The target was a bacterial YCII-related domain-containing protein: MNHYLLTYHLAPDYLERRPVHRAEHLTLAWEAAERGELLLGGAVEDPVDAALLLFAGEGPEAAEAFAKSDPYVKNGLVERWTVRRWNTVVGEIAANPVRP

The starting antibody Fv, numbered sequentially along its heavy (HC) and light (LC) chains, was: VH: EVQLLESGGGLVQPGGSLRLSCAASGFTFSDYSMSWVRQAPGKGLEWVSSIIAKHGSTYYADSVKGRFTISRDNSKNTLYLQMNSLRAEDTAVYYCARISNSPAVGSGALDVWGQGTTVTVSS VL: QAVLTQPASLSASPGASASLTCTLRSGDDIDHIHIYWYQQKPGSPPQYLLRYASEDNKQQGSGVPSRFSGSKDASANAGILLISGLQSEDEADYYCMIQYFGRRVFGGGTKLTVL

Folding the sequences together gives this model.
């Protein structure tokens, strides 16, 4: 079981356009969470120019499928996205916990 | 019909200033983010600056940051580019372009362009 | 800093197809980015052709013929503009574009000659 960090790089008008798409986006996100795929998701602040979504799985496939179906991506609220493996070693949900 | 018409180009010496205008018609100007894009003689397209519709946030290419100021007046349906400290490399045709917010044609596209106005910076 | 590289020129025959490439050289994955295409004829402003992200997320500009289409070559990290059934009026310069950290980045353009 690995962790994958999906990063959204948000368009300059993301906050203006988000209300139209947010309900559908959150529905897809909570469905992914209920399947055990999405562990955490949210936007950074000051400024709001990125969102981070932490996925669990054997590979990046769930994160990539989520981005491709997301109304935020389809409607251009996200100008580009990346998926990177994140070796999480600290925290209750860490994939590979490392203790002193 | 949707139209953009640039004006204010001309010949100017290095270090001089010009203000470009872009008159918009045929659409609700205040709903659209706008861009300036330039093209030097015989060269490709270079994005210069954008202004976001509702927040009015502005973005600039590194080559013009600190010298150029994009602005808009929604009551006059007009986009502006104030160009200061002009250099020879600023010589170009300057296009006004509308940023699409339409799902049908694709948001983010420069879907409507003006005919351009020529700026020549020559010593 | 993102760089889009296009071949400077391409020639093709009337009625044939042309495949114009736009290679992303920033370390980012073209498959995760929307790519935009523009046509410019001599003495005229550019015109928007289409946007492509995937087969399920693609849009045609208003009035743009369906013989213009987009795709991607993931192994080359490139966007592709396909023009089928080439006509003499398709002779033009073609530019790709992406959005990158609130900026718009254009490729250097390809001059298509129809002979």
């Amino acid at each position: 079981m690995n962790h994958y960090l999906l990063t959204y790089h948000l368009a300059p008008d993301y906050l203006e356009r988000r209300p139209v798409h947010r309900a559908e986006h959150l529905t897809l996100a909570w469905e992914a969470a209920e399947r055990g795929e999405l562990l955490l998701g949210g936007a950074v602040e000051d400024p709001v120019d990125a969102a981070l979504l932490l996925f669990a799985g054997e590979g990046p496939e769930a994160a990539e499928a989520f981005a491709k179906s997301d109304p935020y991506v389809k409607n251009g609220l996200v100008e580009r996205w990346t998926v990177r493996r994140w070796n999480t070693v600290v925290g209750e949900i860490a994939a590979n916990p490392v203790r002193p | 019909e949707v139209q953009l018409l640039e004006s204010g180009g001309g010949l100017v010496q290095p270090g001089g200033s010009l203000r470009l205008s872009c008159a918009a018609s045929g659409f609700t100007f205040s709903d659209y983010s706008m861009s300036w894009v330039r093209q030097a003689p015989g060269k490709g397209l270079e994005w210069v600056s954008s202004i976001i519709a509702k927040h009015g946030s502005t973005y600039y290419a590194d080559s013009v940051k600190g010298r150029f100021t994009i602005s808009r007046d929604n009551s006059k349906n007009t986009l502006y580019l104030q160009m200061n400290s002009l250099r020879a490399e600023d010589t170009a045709v300057y296009y006004c372009a509308r940023i699409s917010n339409s799902p049908a044609v694709g948001s983010g596209a420069l879907d409507v362009w003006g005919q351009g106005t020529t700026v020549t910076v020559s010593s | 800093q993102a760089v889009l590289t296009q071949p400077a020129s391409l020639s093709a025959s009337p009625g044939a197809s042309a495949s114009l490439t736009c290679t992303l050289r920033s370390g980012d994955d073209i498959d995760h980015i929307h790519i935009y295409w523009y046509q410019q004829k001599p003495g005229s402003p550019p015109q928007y052709l289409l946007r492509y992200a995937s087969e399920d997320n693609k849009q045609q500009g208003s009035g743009v013929p369906s013989r213009f289409s987009g795709s991607k070559d993931a192994s080359a990290n490139a966007g592709i503009l396909l023009i089928s059934g080439l006509q003499s009026e398709d002779e033009a310069d073609y530019y790709c574009m992406i959005q990158y950290f609130g900026r718009r980045v254009f490729g250097g353009g390809t001059k298509l000659t129809v002979l």

Every structure here was computed rather than measured, so each effect on binding is a prediction.

The first variant had phenylalanine in place of HC Tyr59, which rested against target Pro12. What followed for predicted binding was impairment. No reliable complex emerged, but the only chemical difference was the tyrosine hydroxyl, which therefore seemed to matter.

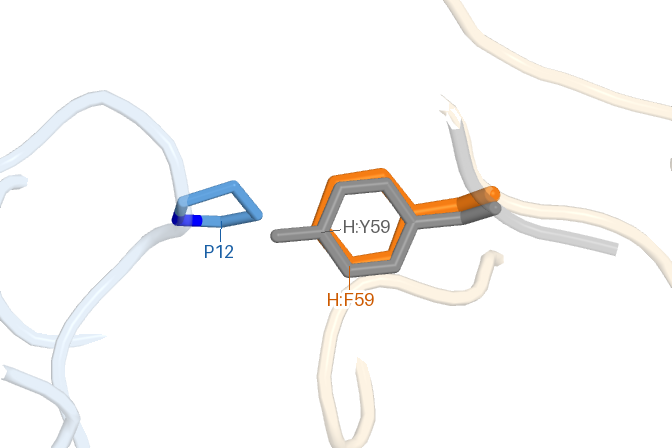
Phenylalanine in place of HC Tyr59 beside target Pro12, with the old side chain gray, the new orange and the target blue. Each close-up shows one of several predicted models, with close polar atoms joined by dashes; a bond that most other predictions lack is treated as absent in the text.

Glycine in place of HC Ser107 removed a residue that hydrogen-bonded to target Arg17 and the Asn75 backbone. Computed binding went down relative to the parent sequence, the best design so far. The new contacts were uncertain; glycine may have made this CDR-H3 loop too flexible.

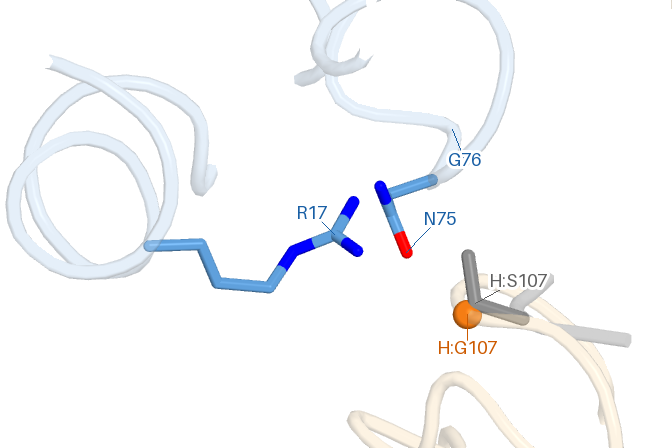
Glycine in place of HC Ser107, near target Arg17, Asn75 and Gly76.

Tryptophan in place of HC Tyr59 and aspartate in place of HC Ser107 revisited the contacts with target Pro12, Arg17 and Asn75. Under this pair, modeled binding was worse. The binder could not be placed with confidence, and the effects of the larger ring and the new charge could not be separated.

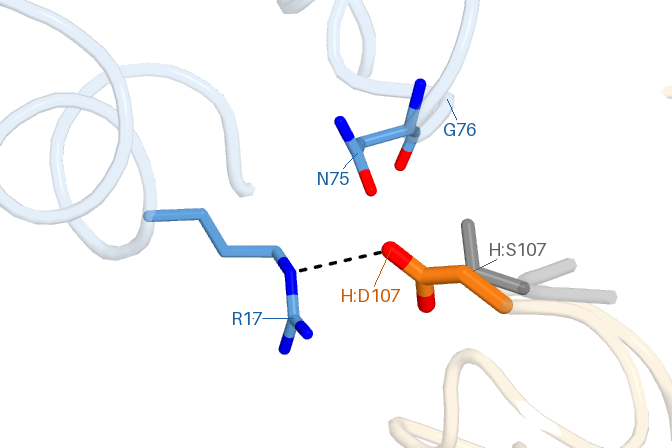
Aspartate in place of HC Ser107, near target Arg17, Asn75 and Gly76.

The binder next received histidine in place of LC Phe101 and threonine in place of LC Gly102. Both original residues hydrogen-bonded through their backbones to target Glu79, and the phenylalanine lay against Arg80. The predicted result was weaker binding. No dependable geometry was obtained, though either substitution could have disturbed the loop shape that presented those backbone groups.

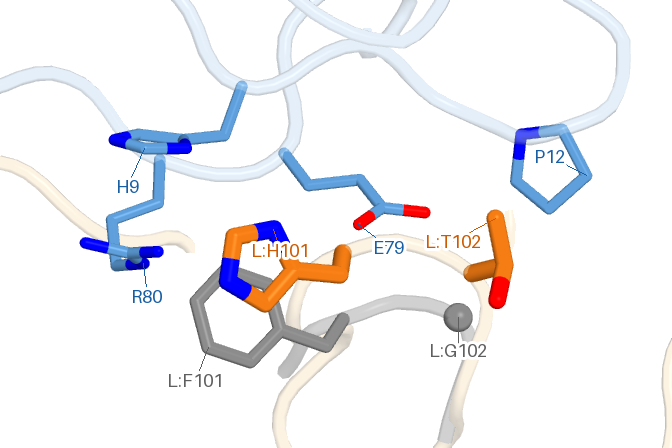
Histidine and threonine in place of LC Phe101 and Gly102, near target Glu79 and Arg80.

Serine in place of HC His55 came with alanine in place of LC Asn57. The histidine had touched target Glu16 and hydrogen-bonded to it through both side chain and backbone, while the asparagine leaned on target Lys74. Predicted binding rose, and this variant became the parent sequence. Serine kept only the backbone bond, and alanine still met Lys74, suggesting that neither larger side chain was needed. Elsewhere, LC His34 shifted its packing from target Val73 to Glu79 and gained a bond to the Val78 backbone, while HC Ser107 lost its bond to target Asn75. Neither substitution could be credited alone.

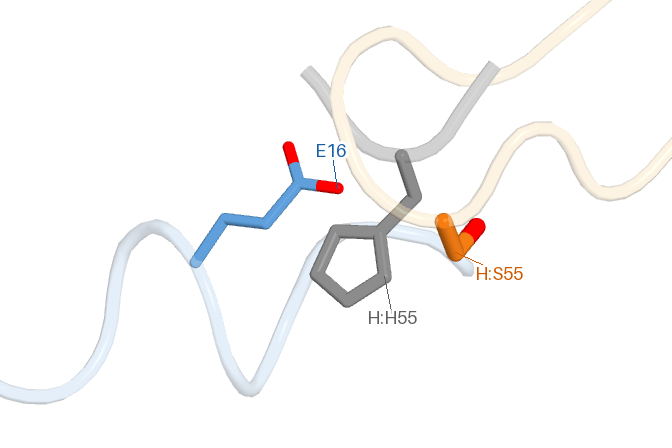
Serine in place of HC His55, beside target Glu16.

Another variant put glutamine in place of both LC His32 and LC His34. The former lay against target Trp81 and bonded to its backbone; the latter bonded to the target backbone at Val73 and Val78 and touched Glu79. With both replaced, computed binding was far worse. No trustworthy arrangement resulted. Flexible amides may have matched these backbone groups less well than compact rings did.

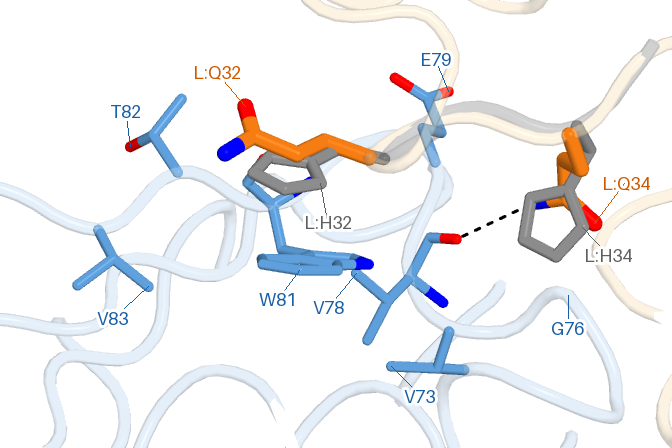
Glutamine in place of LC His32 and His34, near target Val73, Val78, Glu79 and Trp81.

Leucine in place of LC Ala53 changed a CDR-L2 residue that had no consistent contact with the target. What followed was a predicted enhancement of binding, and leucine was kept. It reached target Val73, probably burying hydrophobic surface that alanine was too short to cover. HC Ser107 also settled against target Arg17, while LC His34 lost its contacts with target Val78 and Glu79.

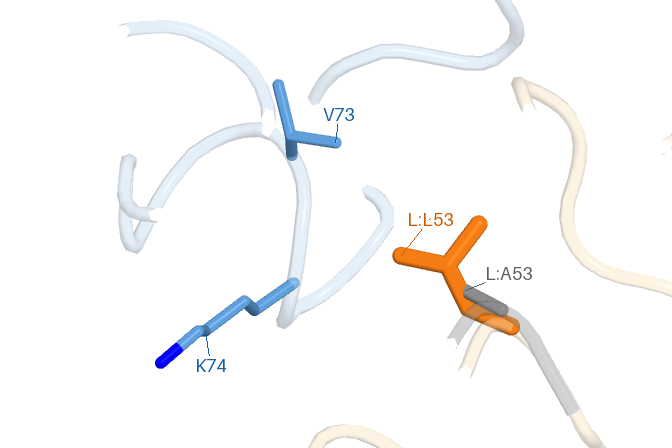
Leucine in place of LC Ala53, near target Val73 and Lys74.

Asparagine in place of LC Ile33 altered a residue lying against target Arg80. Modeled binding fell below that of the parent sequence. Asparagine still touched Arg80, LC His32 gained a hydrogen bond to target Glu64, and LC His34 regained target Val78 and Glu79, although HC Ser107 no longer packed against target Arg17. The contacts did not clearly explain the loss; perhaps the hydrocarbon stem of Arg80 preferred a nonpolar neighbor.

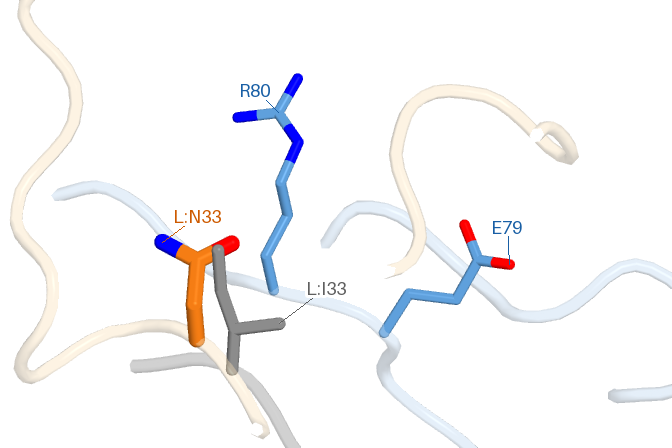
Asparagine in place of LC Ile33, near target Glu79 and Arg80.

Proline in place of HC Ser107 removed a side chain that both touched and hydrogen-bonded to target Arg17. Under this substitution, predicted binding was better, and proline joined the parent sequence. It rested on target Asn75 instead, and LC His34 recovered its contacts with target Val78 and Glu79. Since glycine had hurt here, restraint of the loop plausibly mattered more than the serine's hydrogen bond.

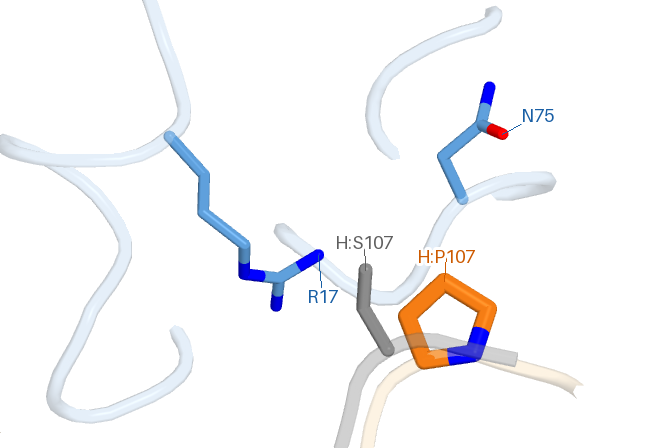
Proline in place of HC Ser107, near target Arg17 and Asn75.

The binder was then given phenylalanine in place of LC His32, which still lay against target Trp81 and bonded to its backbone. The computed consequence was a large loss of binding. The complex was too uncertain to inspect, but a ring without nitrogen atoms could not have supplied the side-chain hydrogen bond, a likely part of the cost.

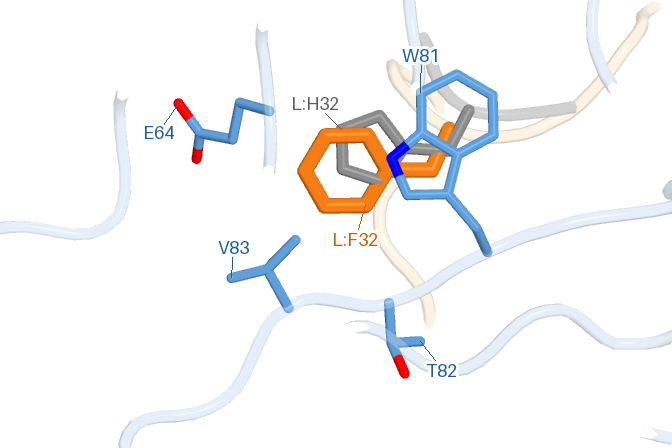
Phenylalanine in place of LC His32, near target Glu64, Trp81, Thr82 and Val83.

Phenylalanine in place of LC His32 was also paired with glutamate in place of LC Ala57, changing the residues that met target Trp81 and Lys74. Predicted binding dropped far below that of the parent sequence. With no reliable structure, any attraction between glutamate and Lys74 remained unconfirmed, and it evidently did not offset the phenylalanine.

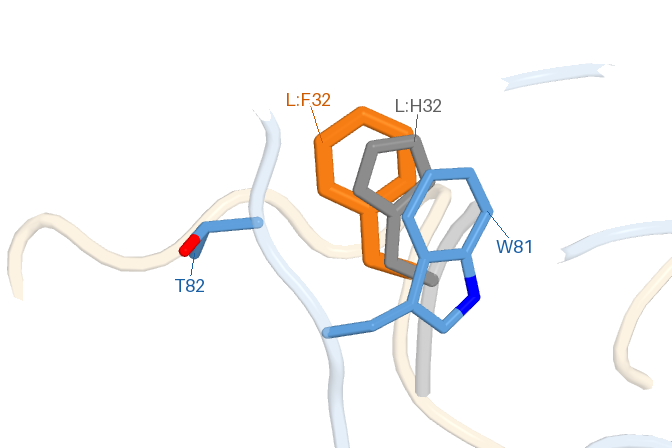
Phenylalanine in place of LC His32, near target Trp81 and Thr82.

Arginine in place of both LC His32 and LC Gln99 changed the partners of target Trp81 and Glu79, respectively. Modeled binding was essentially unaffected, and the parent sequence stayed. LC Arg32 kept the packing against Trp81, bonded to it backbone to backbone and formed a salt bridge with target Glu64. LC Arg99 still touched Glu79 and bonded to the target Gly76 backbone, but approached the like charge of target Arg17, while LC His34 lost contact with Glu79. Gains and costs may have canceled.

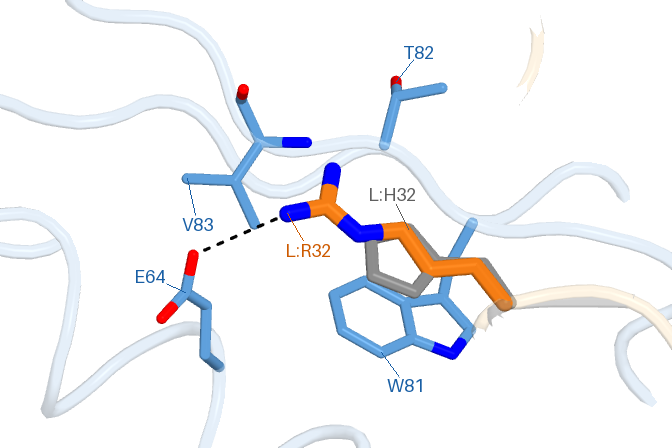
Arginine in place of LC His32, near target Glu64 and Trp81.

Glutamine in place of LC His32, the neighbor of target Trp81, was next made alone. Computed binding was down against the parent sequence. Glutamine kept the packing and made a backbone-to-backbone bond, but lacked histidine's side-chain bond, which probably accounted for the loss.

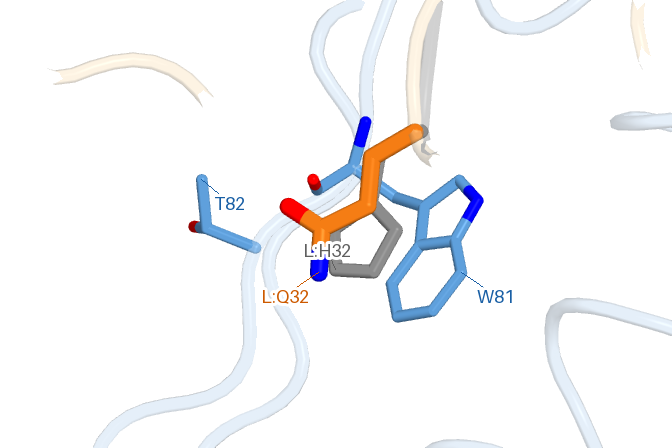
Glutamine in place of LC His32, near target Trp81 and Thr82.

Tyrosine in place of LC His32 changed the same contact with target Trp81. Under it, predicted binding was far worse. Tyrosine touched Trp81 without any hydrogen bond to it. As with phenylalanine, a six-membered ring appeared to fit this stretch of backbone poorly.

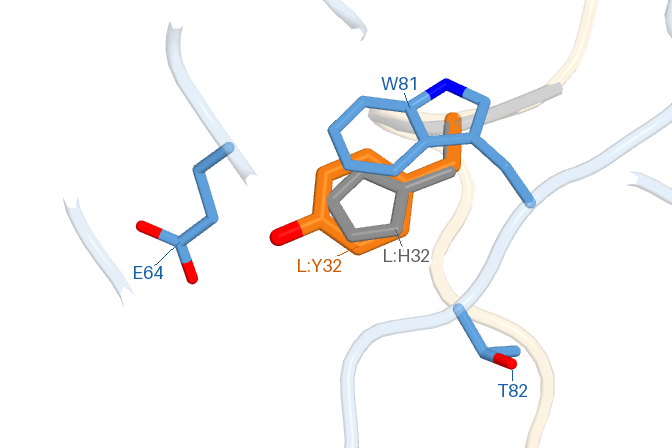
Tyrosine in place of LC His32, near target Glu64, Trp81 and Thr82.

Methionine in place of LC Gln99 was combined with aspartate in place of LC Phe101. The glutamine had rested on target Glu79, while the phenylalanine bonded to Glu79 through its backbone and lay against target Arg80. What followed was stronger predicted binding, and both substitutions were retained. Methionine preserved the packing on Glu79, and aspartate kept the backbone bond while forming a salt bridge with Arg80. That charge pairing was a plausible contributor, although no variant isolated it.

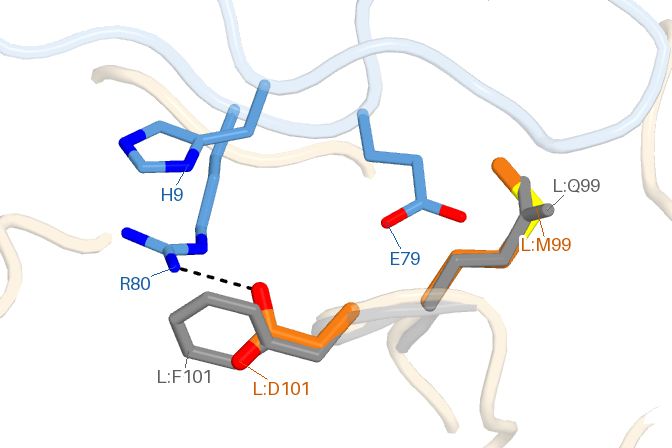
Methionine and aspartate in place of LC Gln99 and Phe101, near target His9, Glu79 and Arg80.

This variant was the best overall, with a confidently modeled interface and far better predicted binding than the start. It carried HC Ser55 and Pro107 together with LC Leu53, Ala57, Met99 and Asp101: VH: EVQLLESGGGLVQPGGSLRLSCAASGFTFSDYSMSWVRQAPGKGLEWVSSIIAKSGSTYYADSVKGRFTISRDNSKNTLYLQMNSLRAEDTAVYYCARISNSPAVGPGALDVWGQGTTVTVSS VL: QAVLTQPASLSASPGASASLTCTLRSGDDIDHIHIYWYQQKPGSPPQYLLRYLSEDAKQQGSGVPSRFSGSKDASANAGILLISGLQSEDEADYYCMIMYDGRRVFGGGTKLTVL

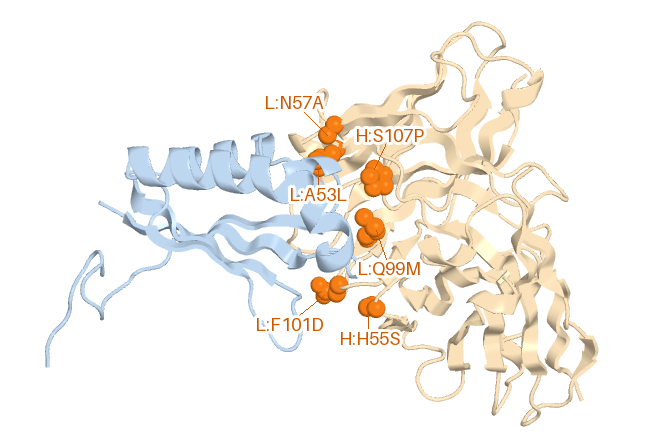
The final complex, with the target pale blue, the binder pale orange and the substituted side chains as orange spheres.

The predictions favored a light chain that gripped the target strand from Glu79 to Trp81. Target Arg80 was flanked by the acids LC Asp28 and Asp101, with packing from LC Ile33 and Tyr100. Target Glu79 took backbone bonds from LC Asp101 and Gly102 and lay against LC Met99. Histidines at LC 32 and 34 hydrogen-bonded to the target backbone, as did LC Arg51, while hydrophobic LC Leu53 and small LC Ala57 met target Val73 and Lys74. On the heavy chain, the models favored tyrosine at 59 against target Pro12 and rigid proline at 107 against Asn75, with HC Ile52 and Lys54 covering target Pro12, Asp13 and Glu16.

The predictions argued most strongly against phenylalanine or tyrosine at LC 32 and against glutamines at both LC 32 and 34. They also disfavored glutamine alone at LC 32, asparagine at LC 33, the histidine and threonine pair at LC 101 and 102, phenylalanine at HC 59 and glycine at HC 107.